User: How does a nanobody grip a site where exposed strands and polar loops lie beside a partly greasy helical surface? The target is carbon-monoxide dehydrogenase, possibly just one domain of it.

Target sequence: MEKTTIPPEVMVSVTINGEVRQAPAEPRTLLAYFIRDTLGLTGTHVGCDTTSCGACTVLLDGVPVKSCTVLAVQANGHQIETVEGLEHDGRLHPLQQAFWDNHGLQCGFCTPGMLMTTTALLRRKLDVTEDEVRRAISGNLCRCTGYVNIVKAVLDARQRMKEEKAEV

Starting nanobody: QVQLVESGGGLVRPGGSLRLSCAASGSISSINTMGWYRQAPGKQRELVARIDSNGPAIYADSVKGRFTISRDNAKNAVYLQMNSLKPEDTAVYYCNALVKRYFWENYWGQGTQVTVSS

Advisor: It has to cover nonpolar atoms while finding hydrogen-bond partners for the polar groups it buries. All structures and binding effects here are predictions and may be mistaken. Numbering runs sequentially along each chain. Mutated residues belong to the nanobody and their contact partners to the target, and each variant is compared with the parent sequence, the best design so far.

User: What does Phe103→Leu do in CDR3?

Advisor: Phe103 rests against the target's His93, Thr119, Leu122, Arg123 and Met161. The variant ranks far worse, with no reliable binding pose. Leucine is still hydrophobic, but probably cannot cover this mostly helical patch as the ring does.

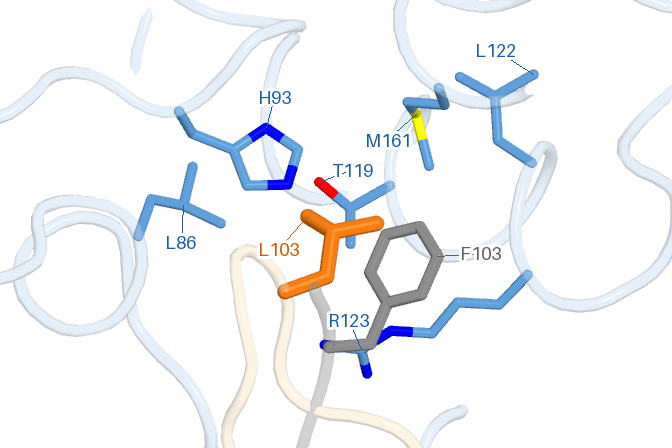
Phe103→Leu near target Leu122, Arg123 and Met161, with the old side chain gray, the new one orange and the target blue. The close-ups each come from a single predicted structure, whose polar contacts are dashed; the description keeps to bonds found in a majority of the models.

User: And Arg101→Gln, in the same loop?

Advisor: Arg101 has no lasting contact with the target. The mutation ranks better and enters the parent sequence. Glutamine makes no steady contact either, so the contacts leave the gain unexplained.

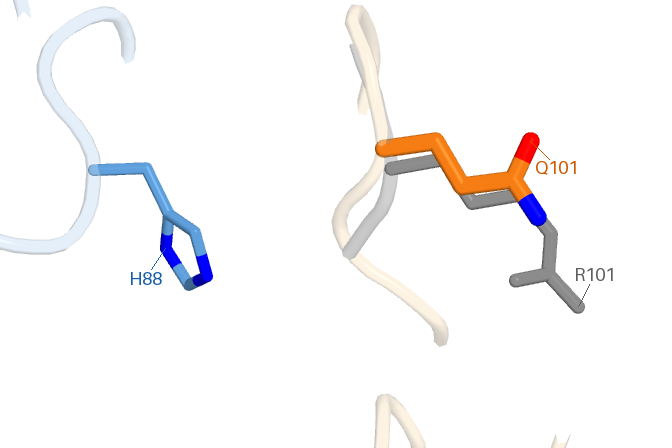
Arg101→Gln near target His88.

User: How about Tyr102→Arg?

Advisor: Tyr102, in CDR3, hydrogen-bonds to Glu164 and, through its backbone, to His93, while packing against Pro94, Met161, Glu164 and Lys165. Arginine ranks far worse, and the complex becomes uncertain. A charged group may be poor cover for Met161, even with Glu164 nearby.

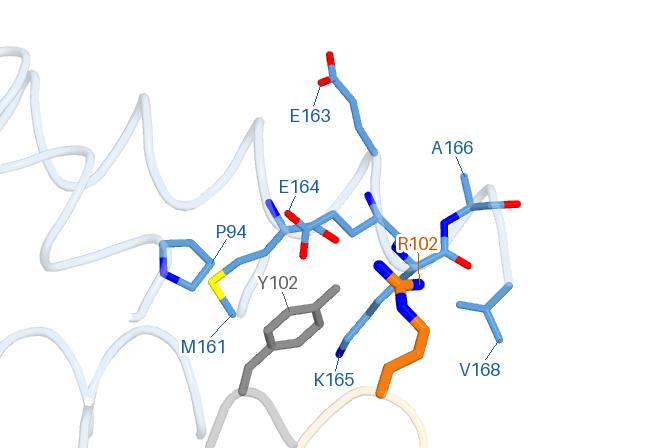
Tyr102→Arg on the parent's pose, near target Met161, Glu164 and Lys165.

User: What if Asp52→Val, Tyr102→Gln and Phe103→Glu come together?

Advisor: Asp52, in CDR2, touches Val20 and hydrogen-bonds to its backbone, while both rings contact Met161 and its surroundings. This variant ranks far worse and has no dependable pose. Lost hydrogen bonding and lost nonpolar packing could both contribute.

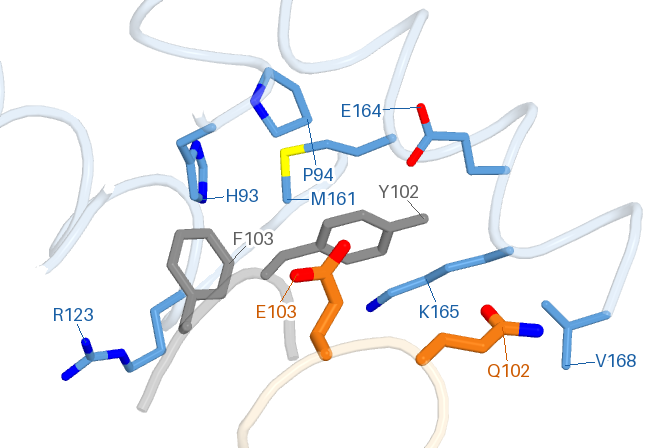
Phe103→Glu and Tyr102→Gln on the parent's pose, near target His93, Arg123 and Met161.

User: What about Ile58→Tyr, Lys100→Tyr and Phe103→Tyr?

Advisor: Ile58, in CDR2, touches Ser13 and Val20. Lys100, in CDR3, lies against His88 and bonds to the backbone of Gly85 and Leu86, and Phe103 covers the helical patch. The trio ranks far worse, without a convincing placement. Crowding is plausible, but no single tyrosine can be blamed.

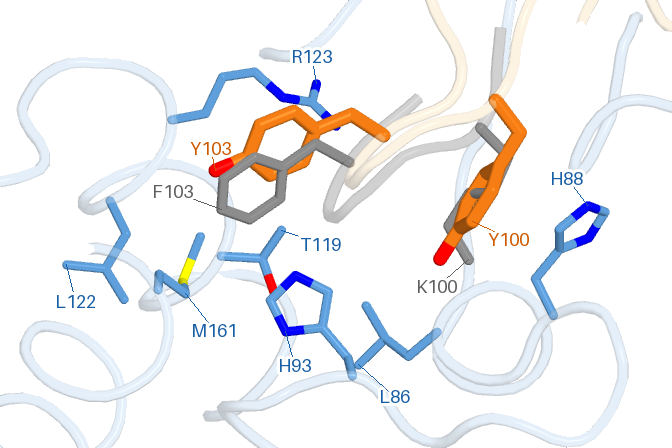
Phe103→Tyr and Lys100→Tyr near target His88, Leu122 and Met161.

User: How do Asp52→Asn, Ile58→Ala and Tyr102→Ile fare?

Advisor: Asp52 and Ile58 meet the strand around Val20, and Tyr102 reaches His93, Met161 and Glu164. The combination ranks better and becomes the parent sequence. Asn52 keeps the bond to Val20's backbone and adds packing against Glu19, Ala58 touches Gln22, and Ile102 retains the His93 backbone bond and Met161 contact. The nanobody's Leu98 also gains contact with Gly18. Removing a negative charge beside Glu19 may help, though the mutations share the credit.

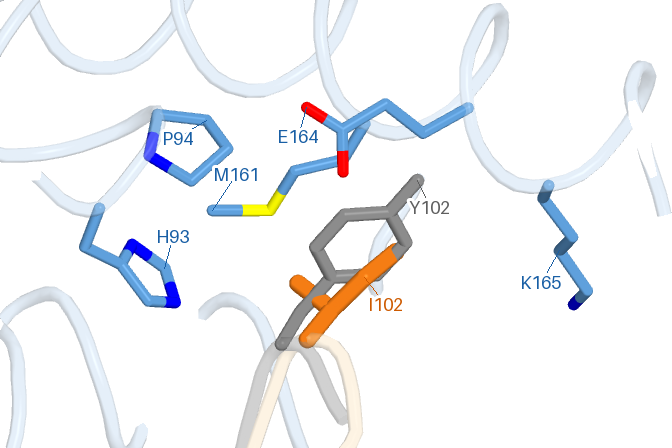
Tyr102→Ile near target His93, Met161 and Glu164.

User: What happens with Leu98→Ile?

Advisor: Leu98, in CDR3, touches Gly18. Isoleucine ranks better and is carried forward. It packs against Gln79 instead, suggesting that branching closer to the backbone suits this strand surface.

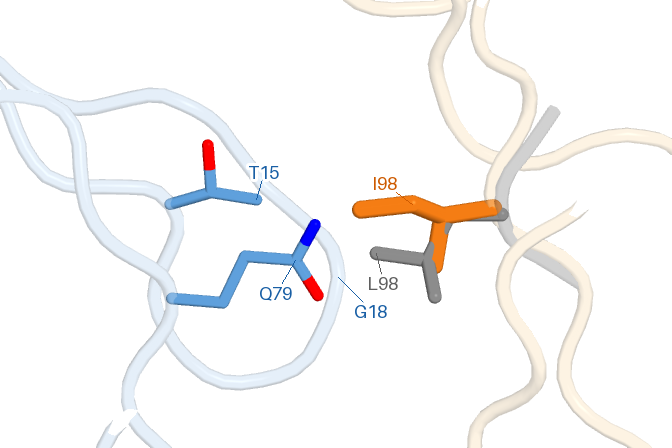
Leu98→Ile near target Thr15, Gly18 and Gln79.

User: And Tyr59→Arg in CDR2?

Advisor: Tyr59 only grazes Ser13 and Gln22. The variant ranks worse, so tyrosine stays. Arg59 finds no steady partner. Nanobody Thr33 gains a bond to Gly18's backbone and Ala57 touches Val20, but Leu47, Arg50 and Ile98 lose their packing against target Gly77, Thr15 and Gln79, respectively. The nanobody seems to shift into a poorer fit.

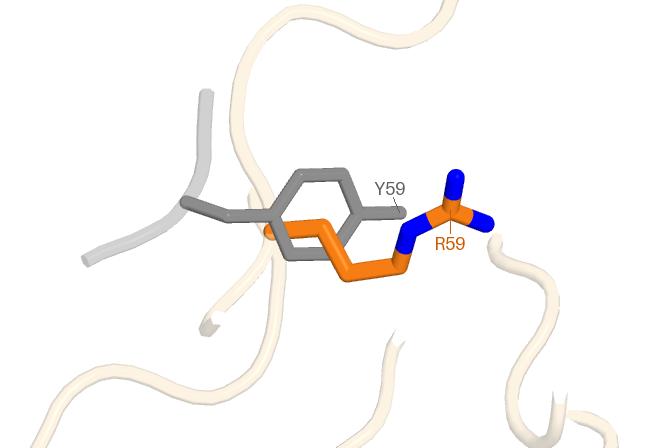
Tyr59→Arg, with no target residue close enough to draw.

User: What does Asn106→Pro do?

Advisor: Asn106, in CDR3, hydrogen-bonds to Gln79. With proline, the design ranks far worse and lacks a trustworthy pose. Proline cannot supply that side-chain bond and may also distort the loop.

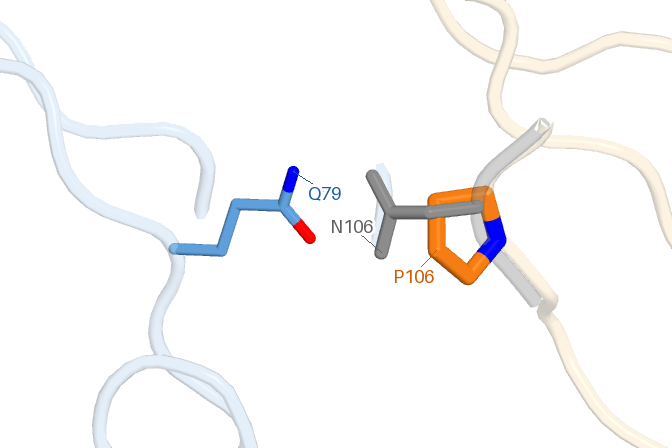
Asn106→Pro on the parent's pose, near target Gln79.

User: How about Ile98→Glu, Trp104→Thr and Asn106→Ala?

Advisor: Ile98 and Asn106 both meet Gln79. Trp104, also in CDR3, lies against Asn17, Gly18 and Glu81 and bonds to Gly85's backbone. The result ranks far worse, with no clear docking position. Stripping away a broad ring and neighboring contacts probably removes too much at once.

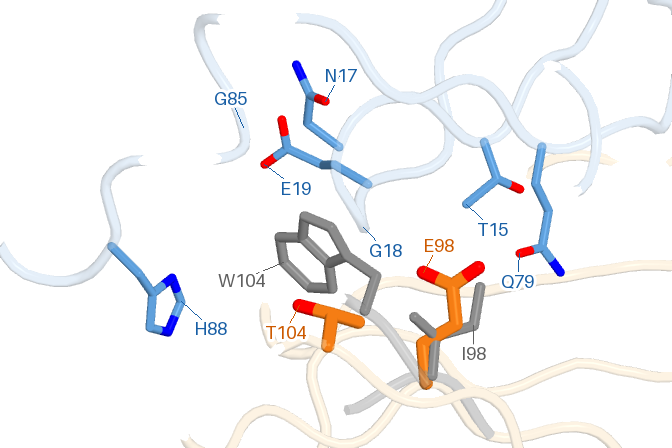
Trp104→Thr and Ile98→Glu on the parent's pose, near target Asn17, Gly18 and Gln79.

User: And Tyr59→Leu, Phe103→Leu and Trp104→Tyr?

Advisor: Tyr59 skims Ser13 and Gln22, Phe103 covers the helical patch, and Trp104 spans Asn17 to Gly85 across neighboring loops. This set ranks far worse, and its placement is unreliable. Leu103 alone has that effect in the starting design, so it may suffice here.

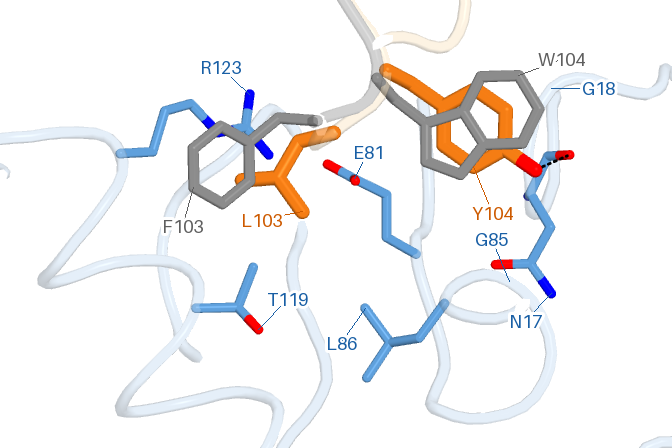
Trp104→Tyr and Phe103→Leu near target Asn17, Glu81 and Arg123.

User: What comes of Ala58→Gly, Ile98→Val and Phe103→Gly?

Advisor: Ala58 touches Val20 and Gln22, Ile98 touches Gln79, and Phe103 contacts Thr119, Leu122, Arg123 and Met161. Shrinking all three ranks far worse, leaving no credible pose. Losing the ring is the likeliest cause, although it is not isolated here.

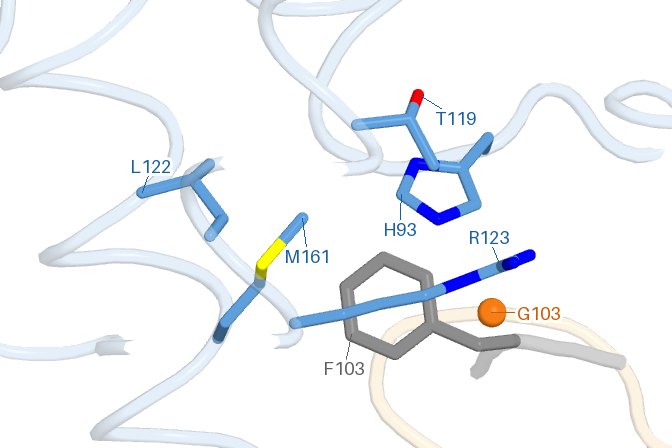
Phe103→Gly near target Thr119, Leu122, Arg123 and Met161.

User: What about Arg50→Lys, Lys100→Gln and Gln101→Arg?

Advisor: Arg50, in CDR2, bonds to Thr15 and packs against it and Val20. Lys100 bonds to Leu86's backbone and touches His88, while Gln101 has no steady partner. The variant ranks better and is the new parent sequence. Lys50 keeps the Thr15 bond and Val20 contact, and the restored Arg101 remains unpaired. Gln100 bonds to His88 and the backbone of Gly85 and Glu87, and nanobody Tyr59 gains a backbone bond to Gln22. An amide both donates and accepts hydrogen bonds, which may suit the His88 loop, but its contribution is not separated from the others.

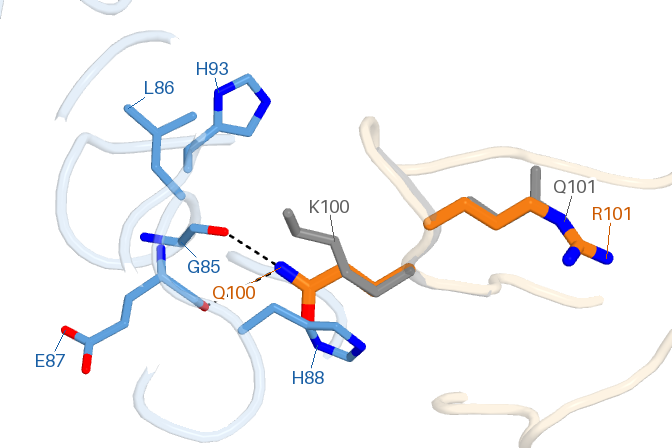
Lys100→Gln and Gln101→Arg near target Gly85, Glu87 and His88.

User: How do Asn52→Leu, Gln100→Lys and Trp104→Tyr compare?

Advisor: Asn52 touches Glu19 and bonds to Val20's backbone, while Gln100 and Trp104 both bond to Gly85's backbone. Together the mutations rank far worse, and no pose is well supported. Earlier parents accommodate Lys100, so suspicion falls more on the other two.

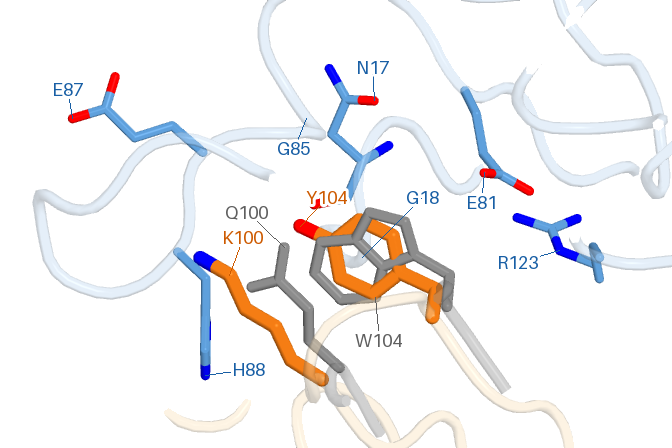
Trp104→Tyr and Gln100→Lys on the parent's pose, near target Glu81, Gly85 and His88.

User: And Ile102→Leu?

Advisor: Ile102 packs against Met161 and Glu164, with its backbone bonded to His93. Leucine ranks about the same, so isoleucine remains. It keeps the backbone bond and touches Pro94, Met161 and Lys165, suggesting that either nonpolar shape fits.

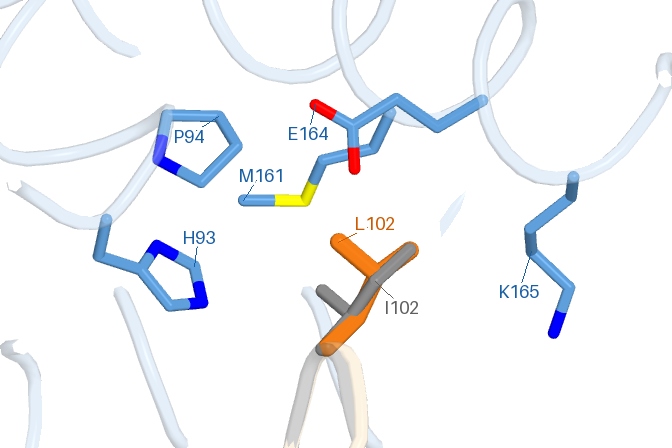
Ile102→Leu near target Pro94, Met161 and Lys165.

User: What does Asn52→Leu do alone?

Advisor: Asn52 sits against Glu19 and Val20, bonding to the latter's backbone. The mutation ranks far worse, with no settled pose. Leucine is similar in size but has no polar group, so it probably leaves that strand's backbone without a partner.

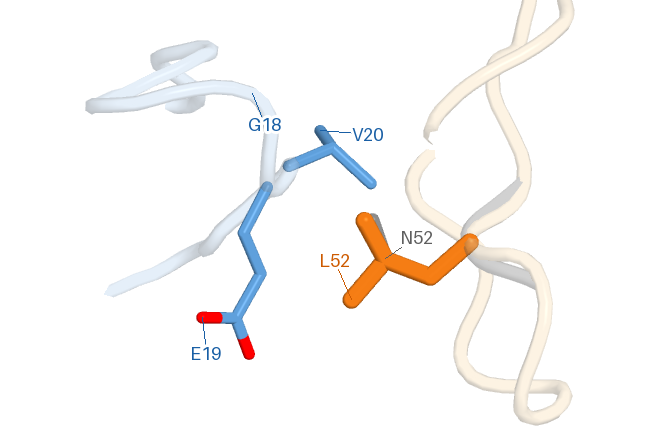
Asn52→Leu on the parent's pose, near target Glu19 and Val20.

User: How about Ile51→Lys, Asn52→Tyr and Ala57→Asp in CDR2?

Advisor: Ile51 and Ala57 only brush Val20 and Gln22, respectively, while Asn52 supplies the bond to Val20. This variant ranks far worse and cannot be placed with confidence. Tyrosine may be too long for that bond, and the new charges could disturb the loop.

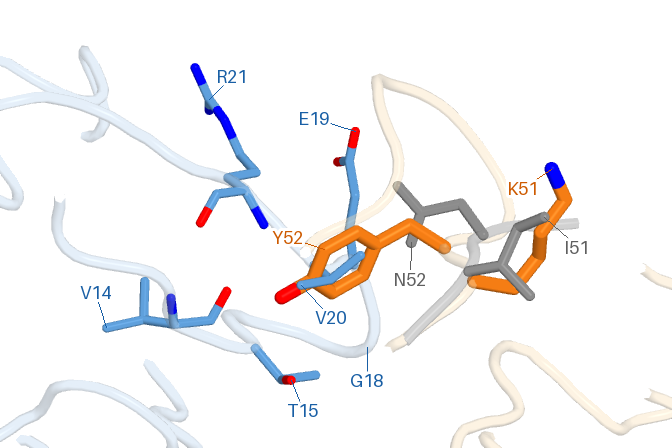
Asn52→Tyr and Ile51→Lys on the parent's pose, near target Glu19, Val20 and Arg21.

User: And Ile98→Tyr?

Advisor: In this parent sequence, Ile98 packs against Thr15 and Gln79. Tyrosine ranks far worse, leaving the binding position in doubt. The ring is probably too bulky for a space that accepts leucine or isoleucine.

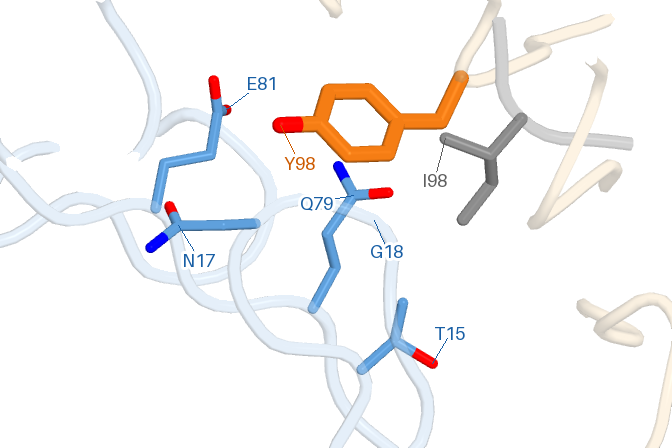
Ile98→Tyr near target Thr15, Gly18 and Gln79.

User: Which design comes out best overall?

Advisor: The one carrying Arg50→Lys, Asp52→Asn, Ile58→Ala, Leu98→Ile, Lys100→Gln and Tyr102→Ile, with position 101 back at arginine. It ranks far better than the start, and its interface is predicted with confidence.

Final nanobody: QVQLVESGGGLVRPGGSLRLSCAASGSISSINTMGWYRQAPGKQRELVAKINSNGPAAYADSVKGRFTISRDNAKNAVYLQMNSLKPEDTAVYYCNAIVQRIFWENYWGQGTQVTVSS

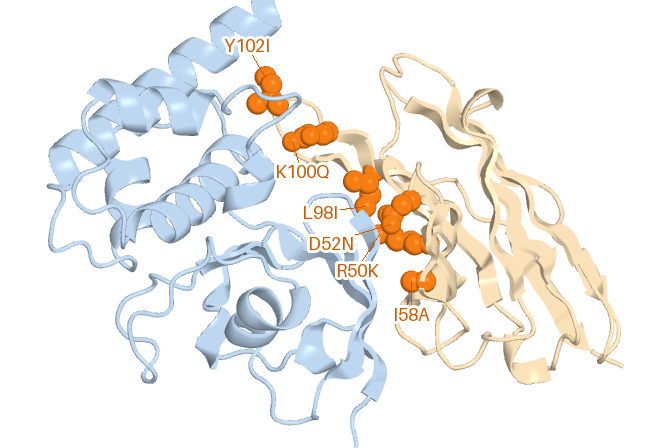
The whole final complex, with the target pale blue, the nanobody pale orange and side chains that differ from the start as orange spheres.

User: So what does this target want from a binder?

Advisor: On the helical side, the predictions favor phenylalanine at nanobody position 103, against target Thr119, Leu122, Arg123 and Met161. Beside it, position 102 suits a nonpolar residue such as isoleucine or leucine over Met161, with its backbone bonded to His93.

Along the strands, they favor a short polar residue at 52 for Val20's backbone and isoleucine at 98 against Thr15 and Gln79, with Lys50 bonding to Thr15 and Asn106 to Gln79. The best design also places Gln100 and Trp104 against the loop carrying Gly85, though mutations at those positions only appear in combinations.

The predictions argue against leucine at 52 or 103, arginine at 59 or 102, tyrosine at 98 and proline at 106. They favor nonpolar packing fitted to the available space, with hydrogen-bond partners kept for the target's exposed backbone.